# Reshaping a minibinder against an addiction module antitoxin

Our target was an addiction module antitoxin from Cyanobacteriota.

Target sequence: MPNESPLVNIDLSPESKRNLRDLAKRYRNIRSDIEPVIEQIQVGDFIGDRISGLGEEYRIYKVRVKNSNIQKGKSGGYRLIYQVESPTSVLLLTIYSKSDQEDLTANDILDIINQV

Starting binder: NEEEEEEEDEAAIEEAAKGLPDEDANEFNIIFLLGLKQISGGGYSKAERKALRKQLKQEFLAEAEAKKAQ

This is the structural model for those sequences.
Amino acid sequence: MPNESPLVNIDLSPESKRNLRDLAKRYRNIRSDIEPVIEQIQVGDFIGDRISGLGEEYRIYKVRVKNSNIQKGKSGGYRLIYQVESPTSVLLLTIYSKSDQEDLTANDILDIINQV
Amino acid sequence: NEEEEEEEDEAAIEEAAKGLPDEDANEFNIIFLLGLKQISGGGYSKAERKALRKQLKQEFLAEAEAKKAQ
């Protein structure tokens, strides 16, 4: 029962904290776009697509999040990459806007994990 | 209640950050929000969460003042 579980602990990697700071300088609405996603994860709803190719030991998800600061009809949005370390612990690995860069590869994500 | 306390703390941070460029204020607001989420999800008691929120708020207020002085 999701309501009866403790809230999920959410930590930020140094990469994710740096990325959020950079994005917040460019995208005014980032808080309102990201906050609902964080709240879903915090109640144990591990939304997004699990990234394959990393081995069974890595439960890593990619969430596509609307970027309300880019023009309607443009391809893009935020990509939030997070690792489920346990049913009650999540590490935000990185976040980026697809308007700023191409999607990360599995190797890029492994490099981020190895820096933690 | 805790939700009202968090809203008041967020409002205080937003007010304190108004003397900064919009980019810096926006950074302050989202990082503070995530700090509150880490406290709420960290398995602390109610008394511990209150103390941690007070500490977090004071750190962010001090940082905002330091940035304004630069």
């Amino acid at each position: 029962m999701p309501n009866e579980s403790p809230l999920v602990n959410i930590d930020l990697s140094p990469e994710s904290k740096r990325n959020l700071r950079d994005l917040a300088k460019r995208y005014r609405n980032i808080r309102s776009d990201i906050e609902p996603v964080i709240e879903q994860i915090q109640v144990g709803d591990f939304i997004g697509d699990r990234i394959s190719g990393l081995g069974e030991e890595y439960r890593i998800y990619k969430v596509r999040v609307k970027n309300s600061n880019i023009q309607k009809g443009k391809s893009g949005g935020y990509r939030l990459i997070y690792q489920v370390e346990s049913p009650t612990s999540v590490l935000l690995l990185t976040i980026y806007s697809k308007s700023d860069q191409e999607d990360l590869t599995a190797n890029d994500i492994l490099d981020i994990i190895n820096q933690v | 209640n805790e939700e009202e306390e968090e809203e008041e703390d967020e409002a205080a941070i937003e007010e304190a950050a108004k003397g900064l460029p919009d980019e810096d204020a926006n950074e302050f607001n989202i990082i503070f929000l995530l700090g509150l989420k880490q406290i709420s999800g960290g398995g602390y008691s109610k008394a511990e969460r209150k103390a941690l929120r007070k500490q977090l708020k004071q750190e962010f207020l001090a940082e905002a003042e330091a940035k304004k002085a630069q």

All the structures and binding effects that follow were predicted by computation, and none was measured.

## The middle and start of helix 2

We began with Ile30Leu, in the binder's helix 2, where isoleucine rested against target Ile30 and Arg31. The calculation strongly favored it, and it became the template, the best design so far and the basis for further mutations. Leucine kept both contacts and also reached target Leu20. Branching farther from the backbone probably suited both this hydrophobic patch and the helix.

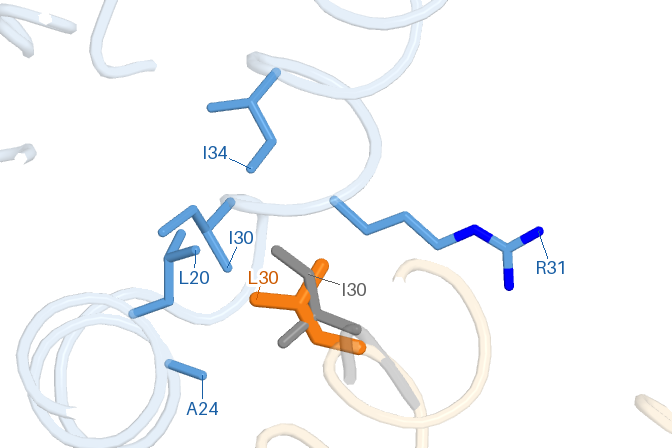
Ile30Leu, with the old side chain gray, the new one orange, and target Leu20, Ala24, Ile30, Arg31 and Ile34 blue. Only one of the repeated predictions is pictured each time, with dashes for its possible hydrogen bonds; the text counts only contacts that most of the models share.

The next candidate combined Leu20Ile in a loop, Glu23Asp in helix 2 and Lys46Pro in helix 3. Of the old residues, only Glu23 had a steady partner, target Lys25. The combination was expected to reduce affinity sharply. No reliable complex emerged; proline may have disturbed helix 3, but the three effects could not be separated.

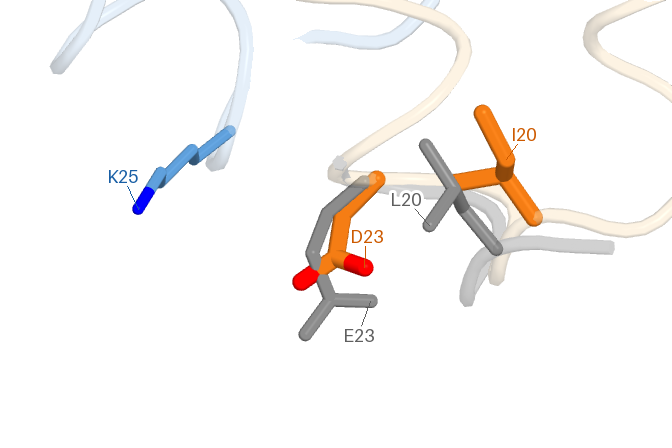
Glu23Asp and Leu20Ile, shown with target Lys25.

Leu33Pro replaced a leucine lying against target Arg31 and Glu35. It was heavily disfavored, and the binder could not be placed with confidence. Proline cannot donate a backbone hydrogen bond, so this deep in helix 2 it likely distorted the binding surface.

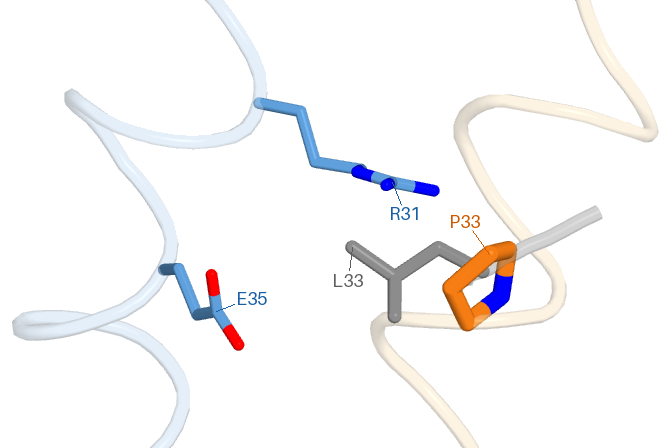
Leu33Pro beside target Arg31 and Glu35.

## The two ends of helix 2

Then came Lys37Leu, Gln38Glu and Ser40Lys together. Lys37 had formed salt bridges with target Glu35 and Glu39 and a backbone hydrogen bond to target Gln42. Gln38 had touched target Leu12, while Ser40 grazed target Leu7 and Gln42. The calculation strongly disfavored this candidate, leaving its binding mode uncertain. Removing a positive charge from beside two glutamates was one plausible cause.

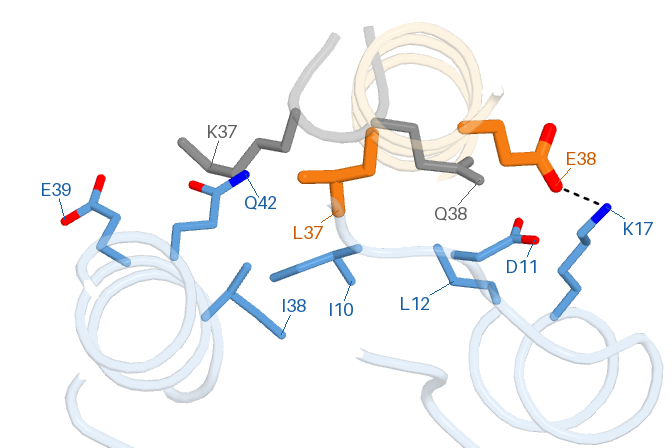
Lys37Leu and Gln38Glu among target Asp11, Leu12, Glu39 and Gln42.

Another trio was Ala17Leu in helix 1, Glu23Pro and Lys37Gln. Ala17 had no lasting target contact, Glu23 leaned on target Lys25, and Lys37 held the two target glutamates. A large reduction in affinity was expected. There was no dependable pose to inspect, though the missing lysine was again a suspect.

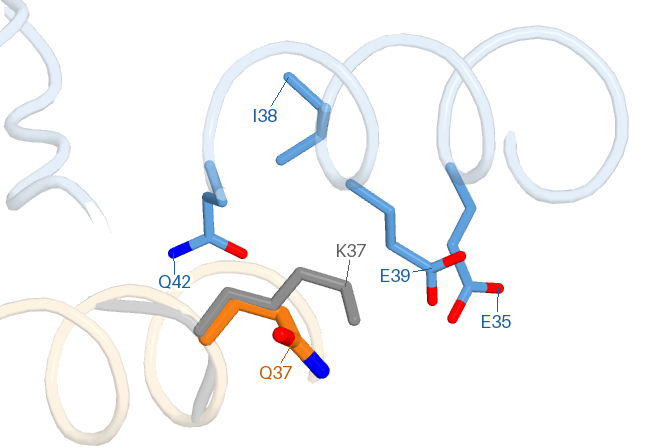
Lys37Gln, laid onto the template's pose, with target Glu35, Ile38, Glu39 and Gln42.

What about keeping a charge but shortening its side chain? Glu27Asp did that to a residue salt-bridged to target Arg21 and Lys25. It was strongly disfavored, and no convincing complex was found. Being one carbon shorter, aspartate perhaps could not reach both partners.

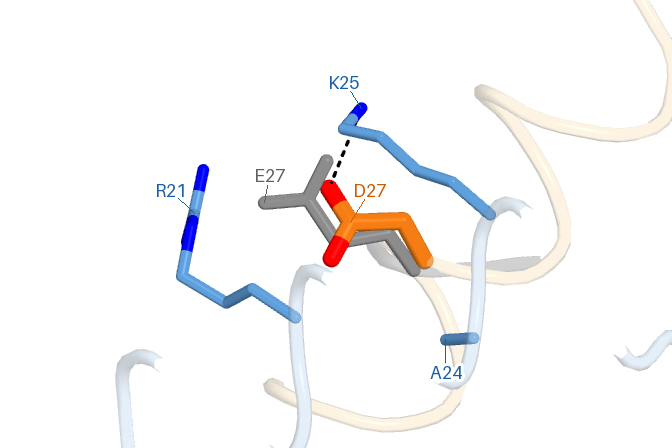
Glu27Asp facing target Arg21, Ala24 and Lys25.

At the far end of helix 2, Gly42Gln added a side chain where glycine just brushed target Asn9. Predicted affinity was essentially unchanged, and the template stayed. Glutamine made the same glancing contact, suggesting a peripheral position.

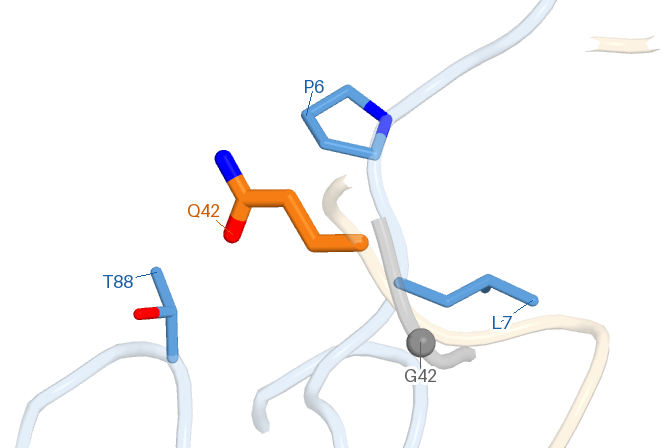
Gly42Gln, with the old binder laid onto the new pose, near target Pro6, Leu7 and Thr88.

## Around the target's Leu20 and Arg21

Leu34Tyr brought us back to the center, where the binder's leucine sat against target Leu20. This mutation was expected to reduce affinity greatly. The model gave no trustworthy arrangement, possibly because a rigid ring with a polar tip fitted this hydrophobic site poorly.

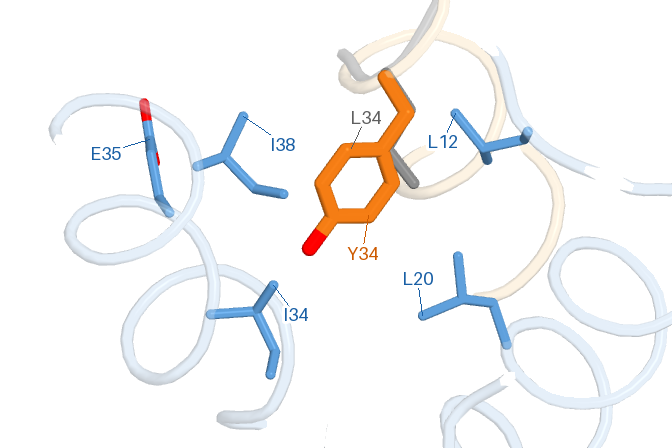
Leu34Tyr amid target Leu12, Leu20, Ile34, Glu35 and Ile38.

With Glu27Phe, an aromatic ring replaced the glutamate that paired with target Arg21 and Lys25. The calculation disfavored it by a wide margin. The ring lay against target Lys17, Leu20 and Arg21, but both salt bridges were gone, as was one from binder Asp24 to target Lys25. The new packing apparently could not repay that loss.

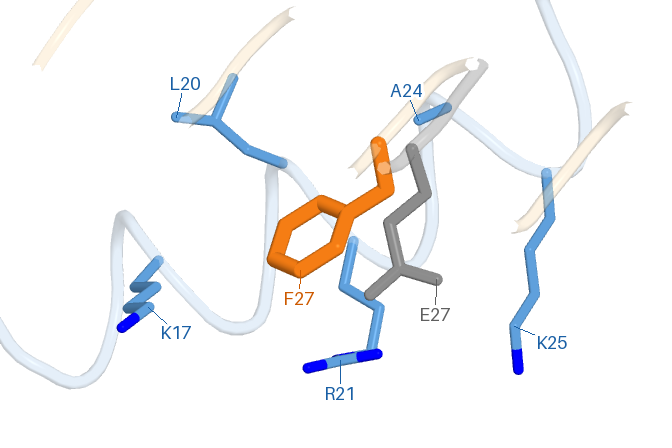
Glu27Phe with target Lys17, Leu20, Arg21, Ala24 and Lys25.

One turn along, Ile31Met changed a residue that touched target Arg21. It was expected to enhance affinity, and it joined Ile30Leu in the template. Methionine contacted target Lys17 as well as Arg21, probably because its longer, flexible chain could lie along their hydrocarbon stems.

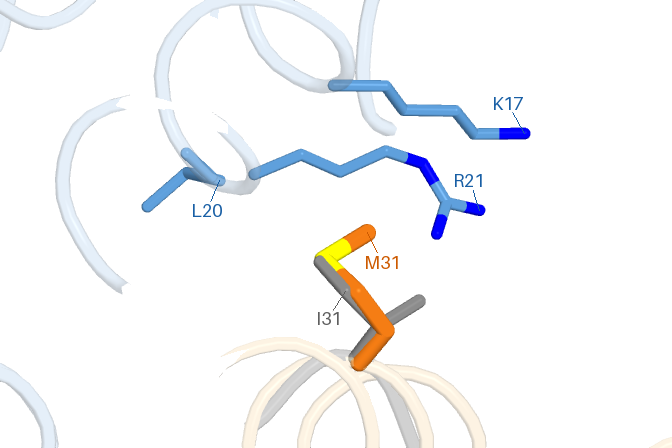
Ile31Met next to target Lys17, Leu20 and Arg21.

## Along the target's helix from Arg31 to Gln42

Ser40Lys was now tried alone, at a serine that only skimmed target Leu7 and Gln42. It was strongly disfavored, with no well-defined complex. Such faint original contacts did not explain so large an effect.

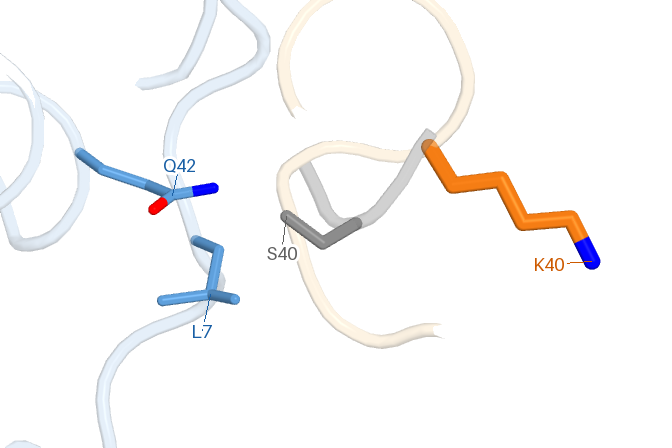
Ser40Lys near target Leu7 and Gln42.

Leu34Tyr returned on the methionine-bearing template, where the leucine still met target Leu20. Once more, a steep reduction in affinity was expected. This time tyrosine could be seen against target Leu12, Leu20 and Ile38, while binder Leu30 lost touch with target Ile30. The ring may have made room for itself at its neighbor's expense.

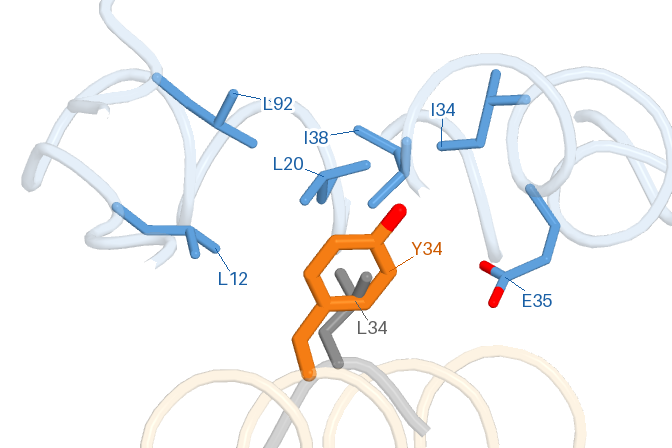
Leu34Tyr surrounded by target Leu12, Leu20, Ile34, Ile38 and Leu92.

Next, Lys37Leu on its own replaced the lysine that lay along target Glu35, Ile38 and Glu39 and paired with both acids. The calculation disfavored it. Leucine packed against target Ile38 and Gln42 and kept the backbone hydrogen bond to the latter, but the salt bridges disappeared, and binder Leu34 parted from target Leu20. The lost charge was the likely cost.

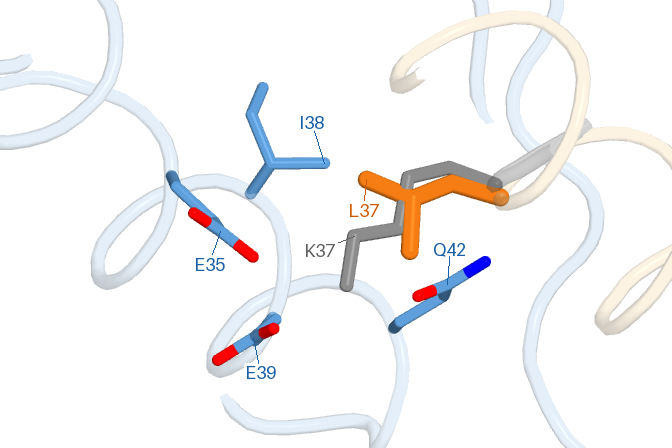
Lys37Leu opposite target Glu35, Ile38, Glu39 and Gln42.

Leu33Ala trimmed the side chain resting on target Arg31 and Glu35. The calculation showed no real preference, so the template kept leucine. Alanine still touched target Arg31. That so small a residue sufficed suggested that the earlier proline had harmed the backbone.

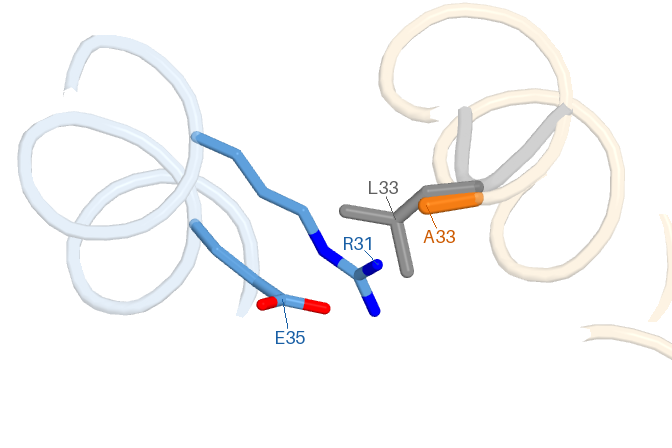
Leu33Ala alongside target Arg31 and Glu35.

## From the target's Lys25 across to Glu39

Glu14Gln, Glu23Pro and Ala64Ile placed one mutation in each binder helix. Glu14 and Ala64 had no steady partners, and Glu23 touched target Lys25. The calculation favored this candidate, and all three mutations entered the template. Pro23 kept the contact with target Lys25, although binder Asp24 lost its salt bridge there, and Gln14 grazed target Arg31. Proline is often comfortable in a helix's first turn, which may explain why it was tolerated here, but no single mutation could be credited with the gain.

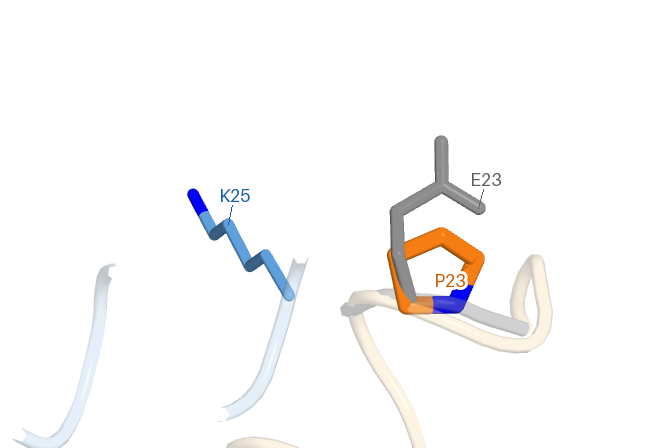
Glu23Pro beside target Lys25.

Three aromatic residues came together in Glu27Phe, Leu34Phe and Gln38Tyr. Glu27 had bridged target Arg21 and Lys25, Leu34 had met target Leu20, and Gln38 had touched target Leu12. The set was expected to reduce affinity substantially. Phe27 lay on target Leu20, Arg21 and Ala24, Phe34 spread across the target's hydrophobic patch as far as Leu92, and Tyr38 reached target Asn9 and Asp11. However, the salt bridges at position 27 vanished, and binder Asn26, Leu30 and Met31 each lost some contact. Those losses presumably outweighed the added packing.

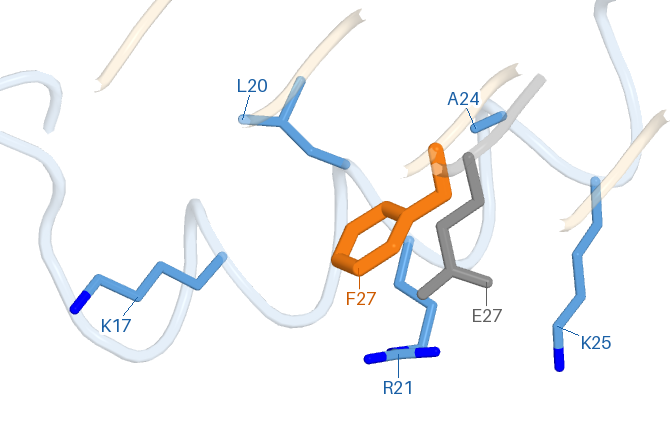
Glu27Phe among target Lys17, Leu20, Arg21, Ala24 and Lys25.

Lys37Gln, by itself, put a neutral polar residue where lysine paired with target Glu35 and Glu39 and lay against target Ile38 and Gln42. It was strongly disfavored by the calculation. Glutamine retained only the packing and backbone hydrogen bond with target Gln42. Like leucine it lacked the charge, but it also missed target Ile38, which perhaps explained its larger penalty.

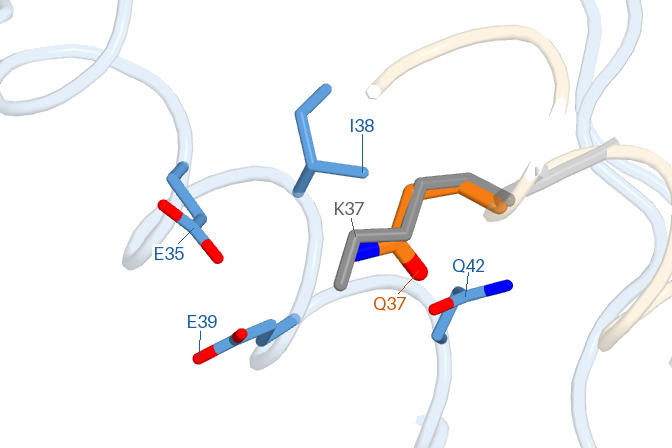
Lys37Gln with target Glu35, Ile38, Glu39 and Gln42.

## The interface as a whole

The best design carried Glu14Gln, Glu23Pro, Ile30Leu, Ile31Met and Ala64Ile. The calculation favored it far above the starting binder and modelled its interface with confidence.

Final sequence: NEEEEEEEDEAAIQEAAKGLPDPDANEFNLMFLLGLKQISGGGYSKAERKALRKQLKQEFLAEIEAKKAQ

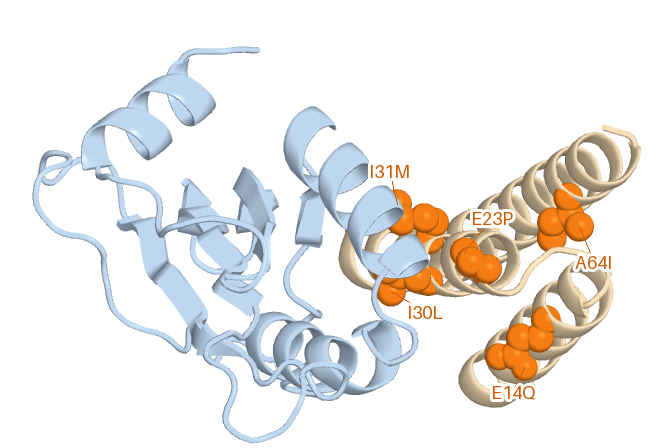
The final complex, with the target pale blue, the binder pale orange, and side chains that differ from the start as orange spheres.

So what did this target want? The predictions favored a helix with an aliphatic center and complementary charges on either side. In the center, binder Leu30 covered target Leu20, Ala24, Ile30 and Arg31, Leu34 met target Leu20, and flexible Met31 lay along target Lys17 and Arg21. On one flank, a full-length glutamate at binder position 27 paired with target Arg21 and Lys25. On the other, a lysine at 37 paired with target Glu35 and Glu39.

The model also showed supporting contacts from binder residues that were never varied. Glu10 and Asp22 formed salt bridges with target Arg31 and Arg28 respectively, while Asn26 and Gly41 made hydrogen bonds to the target's backbone.

The predictions left room for alanine at binder position 33, glutamine at 42 and, in combination, proline at 23. They disfavored proline in the middle of helix 2, aromatic rings at 27 or 34, a shortened acid at 27, a neutral residue at 37 and a lysine at 40.